The target is a ComF family protein from Halomonadaceae.

Target sequence: MLREALPGRCHFCLGATASDAPWCEACLVALPWNLPACPRCAEPLPPLTPAGLACGACLSQPPSYVRSRVALRYADDVAQLIQGFKFSASPRAGAVLLALLEHQLRGVEQLPKALVAVPLHPRRARQRGFDQVAWLAERLARRLGVPLVKARRLRHTPSQVGLSRKARHHNVKGAFRVEQALPAHVAILDDIVTTGATCEALAQACQARGATLIEVWAVARTPRQ

Starting binder sequence: MNEEELKKILEKYGVNARASYHGVYIFAANIDGYLRVIIAKDDEKIKEILKKYGVNPYTPYGFIIFFLDEESKKNFPKILEEILEEIKKQ

Predicted structure:
């Protein structure tokens, strides 16, 4: 089943690992860590920015979510891993991404009471036959012992690939519904956060169903520009 | 010290250089004109050393990350020496 897995071997360099983690320590520290970053939206910030300082966008127009946990920048080996997973649906690539998501939760004292996965656009689902965010969310929710609550897109929207930032933001507004009542504390899960427009639209849908403390979790962040 | 004199003092400040010292990895890279240093150990005494030099680290995920600008890079040899001494004691 997981013949592609190399137990005791680092996914990035194939060297031995000291545990059952999919990486050796040297490769882990070499990842493109998203620091410093805005605690609210995970926007990359200039070096030496004090910890905890929000970006200008969040100060002027705060999003509906209060915090983001996005440990990595979309670059280098992380970009290759995410792209490879989307294309191949490899269980090994998925396991590495899942382990990265779990790793970034180290030291979190208060877990959300539910996860809400960003739903894949229907056109992309037909093209790939694979929903990478759902795959990760199902497994992460199981490992954390929290329910996964479904969200759905309300209408067909064009793919965001090739659209400007403004066009992408408009394209997702009002795009989601959550059919179940939600607990107060939830986390939205995506693989990559770009402008945050998708997360904002889904966060608003979560608020409509009772969520008041909303976090965003993802593997990687790109800068807005 | 060694591991090739801590990989030639992290390849003269940061060109994706790394070395191990007493089982602790140290990684240095240039990011947007800054020296970024990662110590693969989350240690309170190392953080105290950094604060002594006015350096405020980020400590995510079980290690220490800090940045030095052009001016503070001049202190890097001293900062590194104190960090290595602390790692050696442990």
């Amino acid at each position: 089943m997981l013949r592609e897995a190399l137990p005791g071997r680092c996914h990035f360099c194939l060297g031995a690992t000291a545990s059952d983690a999919p990486w050796c320590e040297a490769c882990l520290v070499a990842l493109p860590w998203n620091l410093p970053a805005c605690p609210r939206c995970a926007e990359p910030l200039p070096p030496l920015t004090p910890a905890g300082l929000a970006c200008g966008a969040c100060l002027s127009q705060p999003p509906s979510y209060v915090r983001s946990r996005v440990a990595l920048r979309y670059a280098d080996d992380v970009a290759q891993l995410i792209q490879g997973f989307k294309f191949s649906a490899s269980p090994r690539a998925g396991a590495v991404l899942l382990a990265l998501l779990e790793h970034q939760l180290r030291g979190v004292e208060q877990l959300p009471k539910a996860l809400v996965a960003v739903p894949l656009h229907p056109r992309r689902a037909r093209q790939r036959g694979f929903d990478q965010v759902a795959w990760l969310a199902e497994r992460l929710a199981r490992r954390l012992g929290v329910p996964l609550v479904k969200a759905r897109r309300l209408r067909h929207t064009p793919s965001q690939v090739g659209l400007s930032r403004k066009a992408r933001h408009h394209n997702v507004k009002g795009a989601f519904r959550v059919e179940q009542a939600l607990p107060a504390h939830v986390a939205i899960l995506d693989d990559i956060v770009t402008t945050g427009a998708t997360c904002e639209a889904l966060a608003q849908a979560c608020q409509a169903r009772g969520a008041t403390l909303i976090e965003v979790w993802a593997v990687a962040r790109t800068p807005r520009q | 010290m060694n591991e090739e004199e801590l990989k030639k003092i992290l390849e003269k400040y940061g060109v994706n250089a790394r070395a191990s010292y007493h089982g602790v990895y140290i990684f240095a890279a240039n990011i947007d004109g800054y020296l970024r240093v990662i110590i693969a150990k989350d240690d309170e005494k190392i953080k105290e050393i950094l604060k002594k030099y006015g350096v405020n680290p980020y400590t995510p995920y079980g290690f220490i990350i800090f940045f030095l600008d052009e001016e503070s890079k001049k202190n890097f040899p001293k900062i590194l020496e104190e960090i290595l001494e602390e790692i050696k004691k442990q």

All structures and binding outcomes described here are computed predictions, and none has been measured.

## Trial 1: Y58K

The replacement Y58K, in a binder loop, is predicted to impair binding relative to the starting design. Tyrosine rests against target P36 and A51 and hydrogen-bonds to the backbone of target T49, whereas lysine keeps only the P36 contact. A flexible, charged chain is probably a poor substitute for a ring that spans these residues. The starting design remains the parent, the best design so far and the basis of the next trial.

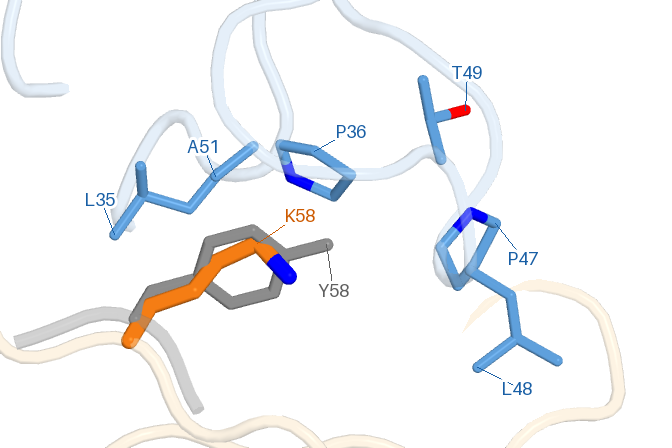
Y58K near target P36, T49 and A51, with the old side chain in gray, the new one in orange and target residues in blue. Each close-up shows one of several predicted models, with close polar atoms joined by dashes; the text follows the consensus of the predictions, so the two can differ.

## Trial 2: I38L

With I38L, in the binder's third strand, predicted binding is stronger. Both isomers touch target V29. Elsewhere, binder F63 loses target V29, binder I65 loses target W33, and binder D69 draws back from target L48, so the contacts do not explain the gain. This variant becomes the parent.

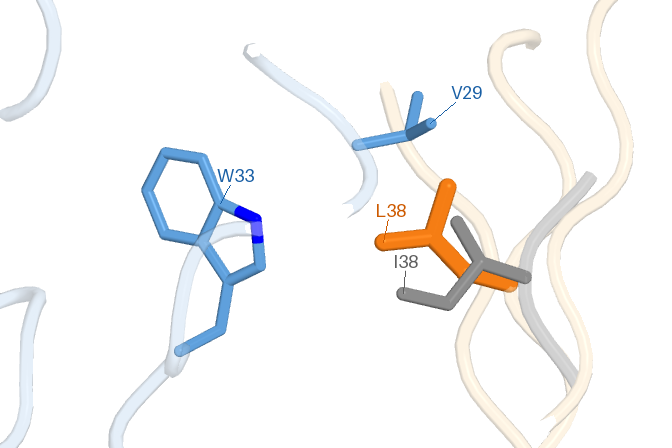
I38L beside target V29 and W33.

## Trial 3: A40V

The loop replacement A40V scores far below the parent. Alanine sits against target E25, while valine meets V29, a turn along the same target helix. The branched side chain may be too bulky to fit where the alanine methyl group does, and A40 is retained.

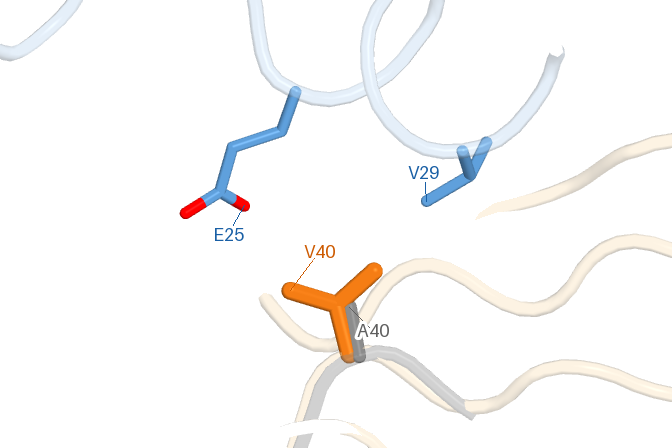
A40V with target E25 and V29.

## Trial 4: A19G, F27Y and Y61F

Together, A19G, F27Y and Y61F are predicted to impair binding greatly. Position 19, in the first strand, has no steady target contact before or after. On the second strand, Y27 meets target V29 and A30 just as phenylalanine does. In the loop, F61 keeps target W33 and A71 but exchanges Q104 for L35. Glycine may destabilize the strand, or the new hydroxyl at 27 may be costly to bury, but the trial cannot separate these effects. The parent is unchanged.

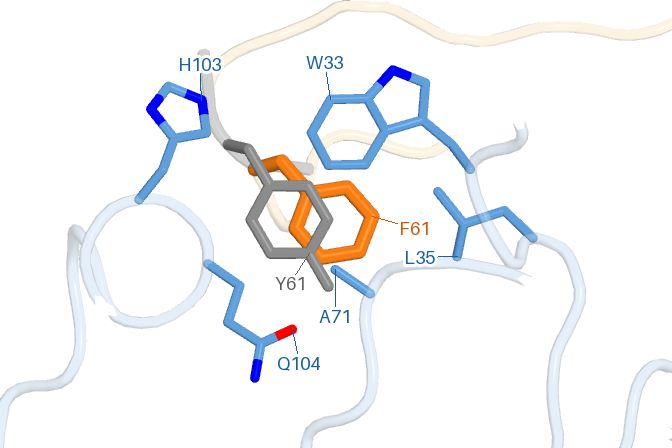
Y61F among target W33, L35, A71 and Q104.

## Trial 5: Y61P, F63Y and D69Q

A variant with the loop replacements Y61P, F63Y and D69Q is expected to be a weaker binder. Proline gives up the tyrosine's contacts with target W33, A71 and Q104, instead touching target R106 and forming a backbone hydrogen bond to it. Y63 keeps target W33, loses L28 and hydrogen-bonds to H103. Binder Q69 settles against target L48, and binder L38 gains target W33. The new interactions may not repay the lost nonpolar contact, and none of the replacements is kept.

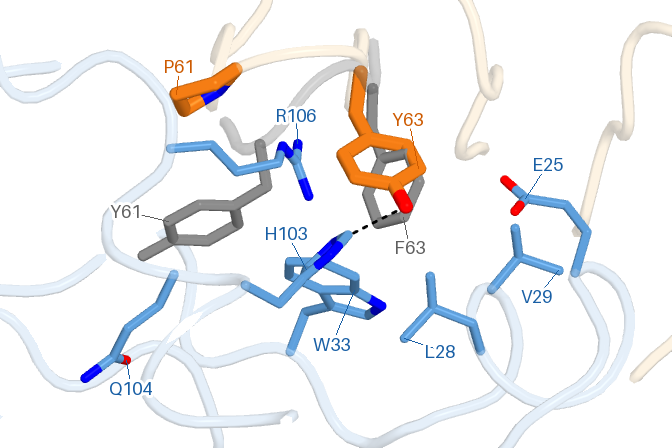
F63Y and Y61P with target L28, W33, H103, Q104 and R106.

## Trial 6: Y25K, Y34V and F63L

When Y25K, Y34V and F63L are combined, predicted binding is much weaker. On the second strand, a ring lying against target E25 and A26 gives way to a lysine salt bridge with E25. V34, on the third strand, still touches target P47 and L48, while L63 keeps target W33 but loses L28.

The rest of the interface shifts too. Binder Y58, P60 and Y61 gain contacts, but binder R18 and F27 lose target A26 and A30, respectively. Removing several aromatic rings may change how the binder sits, although no single replacement can be blamed. The parent stays.

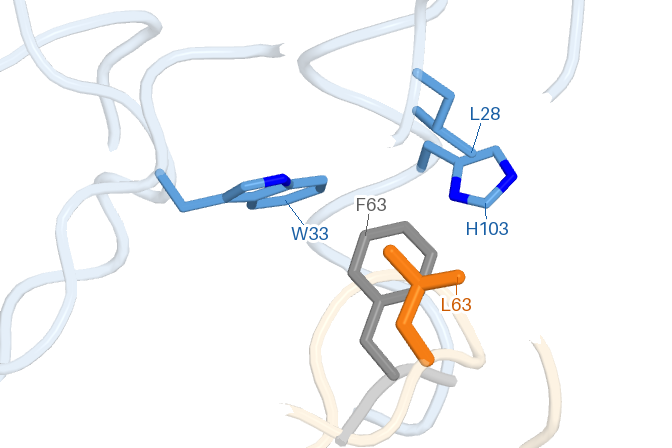
F63L near target L28, W33 and H103.

## Trial 7: A40S

A40S leaves predicted binding about the same. Serine turns the alanine's simple contact with target E25 into a hydrogen bond, which may gain little because both groups could otherwise bond to water. Taken with A40V, this suggests that small size matters more than polarity here. The parent keeps alanine.

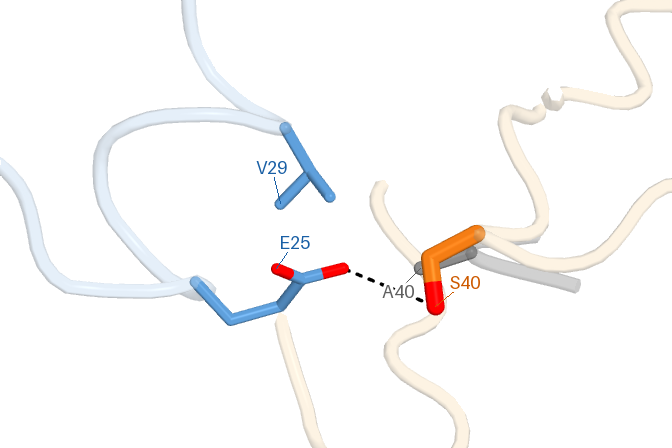
A40S beside target E25 and V29.

## Trial 8: Y58K

Y58K, now made in the parent carrying L38, scores far below that parent. Here tyrosine touches target P36 and A51 and hydrogen-bonds to the backbone of target L48 and T49. The lysine variant cannot be placed reliably on the target, so its contacts are unknown. As in trial 1, tyrosine appears to help secure this target loop, and it is retained.

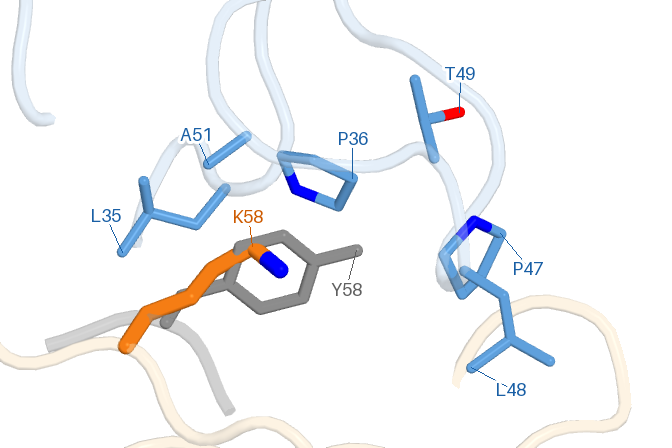
Y58K with target P36, L48, T49 and A51.

## Trial 9: F63N

F63N is predicted to impair binding severely. The parent's phenylalanine lies against target L28 and W33, but the asparagine variant yields no trustworthy model of the complex. A small polar amide is probably ill suited to these hydrophobic neighbors. The replacement is dropped.

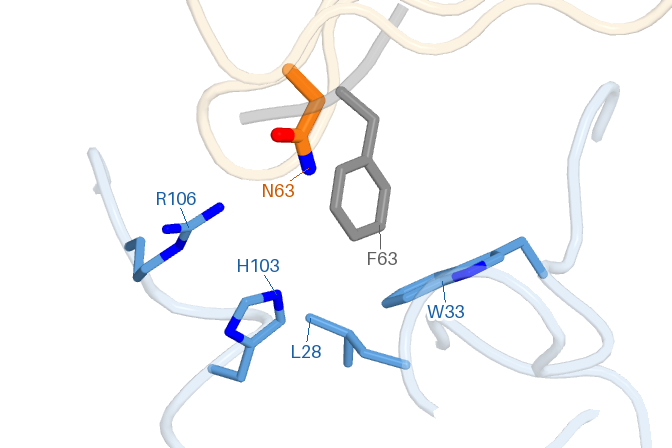
F63N near target L28, W33 and H103.

## Trial 10: Y61F

With Y61F alone, predicted binding is weaker. Phenylalanine touches target W33, A71 and Q104, exactly the partners of tyrosine. The contacts therefore do not reveal why removing the hydroxyl is costly in this parent, which keeps Y61.

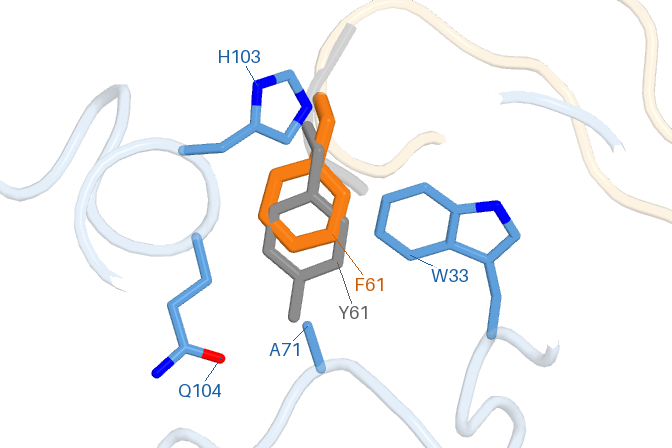
Y61F with target W33, A71, H103 and Q104.

## Trial 11: R18E

The variant with R18E, in the first strand, is expected to be a much weaker binder. Arginine lies against target A26 and hydrogen-bonds to its backbone. Glutamate only grazes A26, although binder L38 gains a contact with target W33. The shorter side chain may cover the helix poorly, and its negative charge may be unwelcome near backbone carbonyls and target E25. R18 is retained.

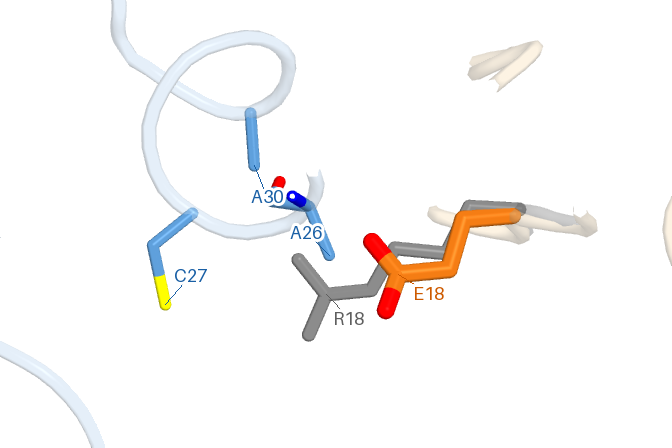
R18E beside target A26, C27 and A30.

## Trial 12: L38I, Y61F and F63L

The combination of L38I, Y61F and F63L is predicted to improve binding. Position 38 returns to isoleucine and still touches target V29, while L63 preserves the contacts with target L28 and W33. F61 keeps target W33, A71 and Q104 and now also reaches W23, L28, L100 and H103. Binder P60 and I65 both gain target W33. Binder Y58 gains target L35 but loses A51 and the hydrogen bond to T49, and binder F27 loses target A30.

Since Y61F alone scores below the same parent, its effect seems to depend on its neighbors. Perhaps the smaller leucine at 63 lets the ring sink further into a largely hydrophobic pocket. The credit belongs to the set, and all three replacements pass into the new parent.

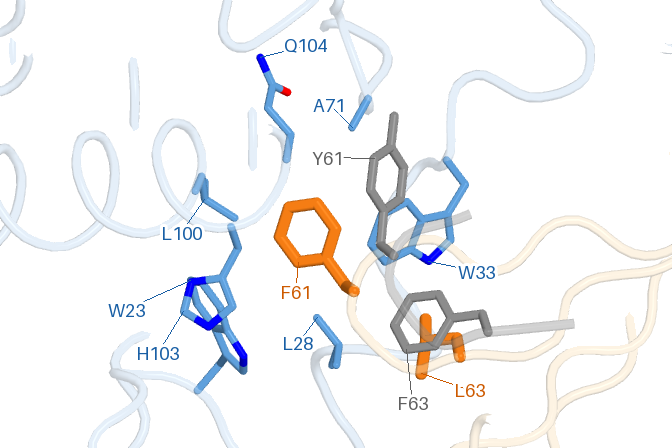
Y61F and F63L among target W23, L28, W33, A71, L100, H103 and Q104.

## Trial 13: F27M

F27M, in the second strand, scores above the parent. Phenylalanine touches only target V29 in this setting, whereas methionine reaches both V29 and A30. Its flexible, nonpolar chain probably follows the helix surface more closely than a rigid ring can. M27 is carried forward.

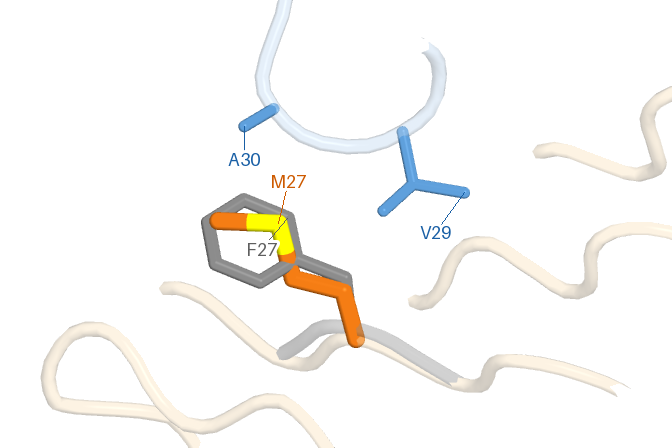
F27M against target V29 and A30.

## Trial 14: L63Y

After L63Y, predicted binding is much weaker. Tyrosine leaves the leucine's partners, target L28 and W33, to lie against E25 and V29 and hydrogen-bond to E25. Binder Y58 regains its bond to target T49, but binder R18, P60 and F61 lose target V29, W33 and W23, respectively. The larger, more polar side chain seems to disturb the hydrophobic cluster, and the parent keeps leucine.

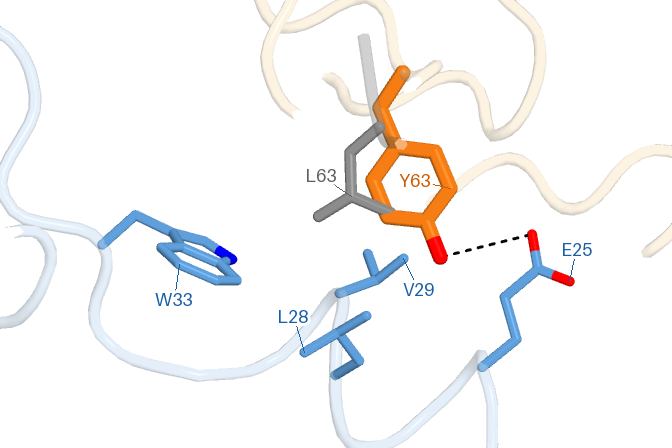
L63Y with target E25, L28, V29 and W33.

## Trial 15: R18M

R18M scores about level with the parent. Methionine preserves the contacts with target A26 and V29 without the backbone hydrogen bond to A26. Meanwhile, binder L63 gains target V29 and binder M27 loses target A30. Comparison with R18E suggests that a long side chain without negative charge is sufficient, and that the hydrogen bond is dispensable. Arginine stays in the parent.

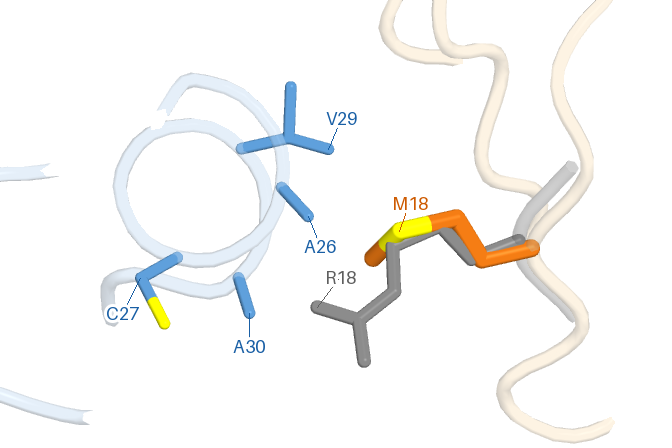
R18M near target A26, V29 and A30.

## Trial 16: M27G, F67M and D69N

Making M27G, F67M and D69N together is predicted to impair binding greatly. Glycine loses target A30 and scarcely reaches V29. On the fourth strand, F67 spans target L35, P36, P47 and L48, of which methionine keeps only P47. N69 touches target L48 as aspartate does. Binder R18 gains target A30, but binder P60 and F61 lose target W33 and L28, respectively. Reduced nonpolar coverage at 27 and 67 is a plausible cause, though neither change is isolated. The parent is unchanged.

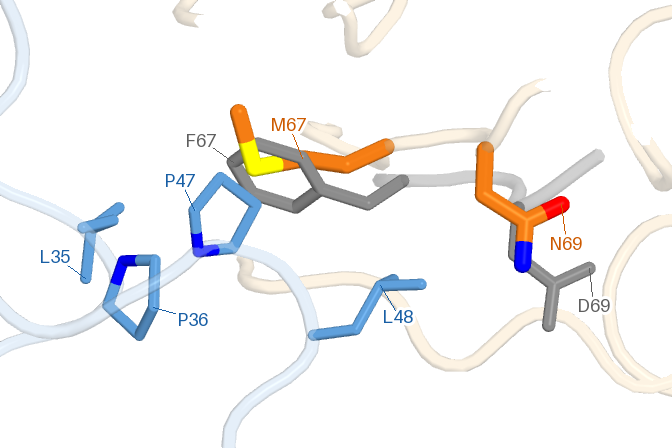
F67M and D69N beside target L35, P36, P47 and L48.

## Trial 17: M27I

The M27I variant is expected to be a weaker binder. Isoleucine keeps target V29 but misses A30. Binder R18 also loses its close fit against target A26 and V29, while binder L63 gains V29. Hydrophobicity alone appears insufficient, perhaps because a shorter, branched chain lacks methionine's reach. M27 is retained.

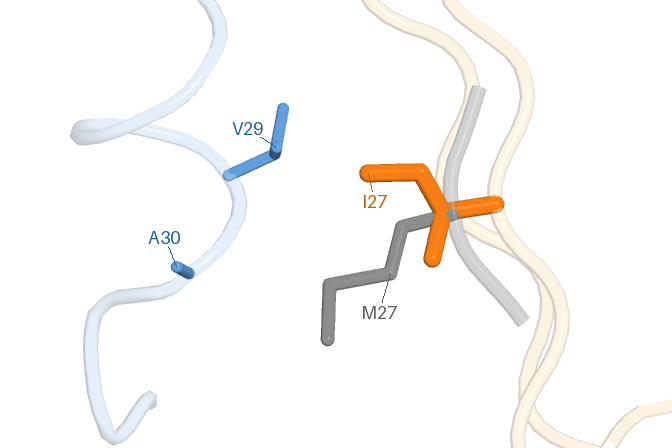
M27I with target V29 and A30.

## Trial 18: P60M

With the loop replacement P60M, predicted binding is much weaker. Methionine keeps the proline's contacts with target W33 and L35 and adds A71. Binder Y58 regains its hydrogen bond to target T49, while binder R18 loses target V29. These contacts do not account for so large a decline. Proline restricts the backbone and may hold the loop in a shape that positions F61 and L63. It remains in place.

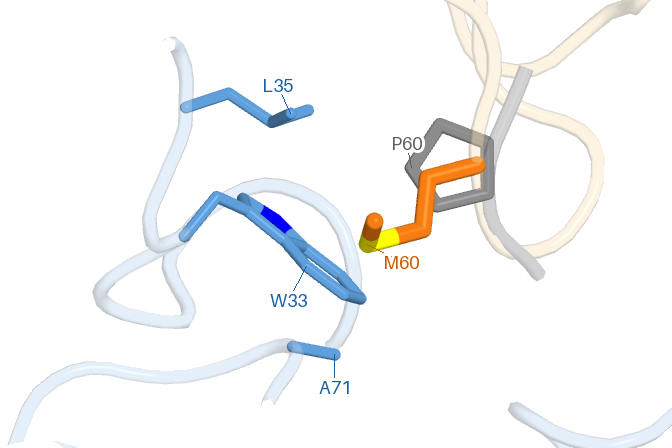
P60M near target W33, L35 and A71.

## The final design and the target's preferences

The highest-ranked design is the variant from trial 13. It differs from the start by F27M, Y61F and F63L, and it is expected to be a much stronger binder, with a confidently modelled interface.

Final binder sequence: MNEEELKKILEKYGVNARASYHGVYIMAANIDGYLRVIIAKDDEKIKEILKKYGVNPYTPFGLIIFFLDEESKKNFPKILEEILEEIKKQ

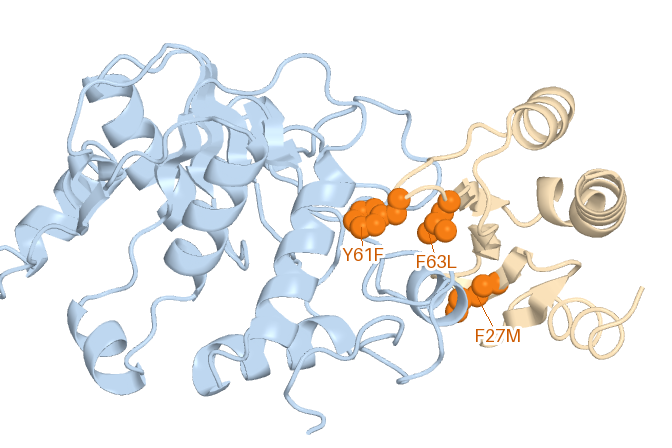
The whole final complex, with the target in pale blue, the binder in pale orange and the side chains changed by F27M, Y61F and F63L as orange spheres.

The predictions favor a mostly nonpolar interface centered on target W33. Binder F61 occupies the neighboring pocket, supported by P60, L63 and I65. Phenylalanine at 61 is favored together with L63 and I38, but not as a lone replacement alongside F63 and L38. The predictions argue against asparagine or tyrosine at 63 and against exchanging the rigid P60 for methionine.

Along the target helix from E25 to A30, they favor flexible methionine at binder position 27, a long side chain such as arginine or methionine at 18, an aliphatic residue at 38 and a small one at 40. Glutamate at 18, isoleucine at 27 and valine at 40 are best avoided.

Over target L35, P36, P47 and L48, the favored design places the aromatic binder residues Y34, Y58 and F67, and lysine at 58 is disfavored in both settings tried. The case for keeping rings at 34 and 67, and at 25 beside the helix, is less certain because each is replaced only in combination. Across the interface, the predictions favor well-fitted nonpolar side chains over added hydrogen bonds or salt bridges.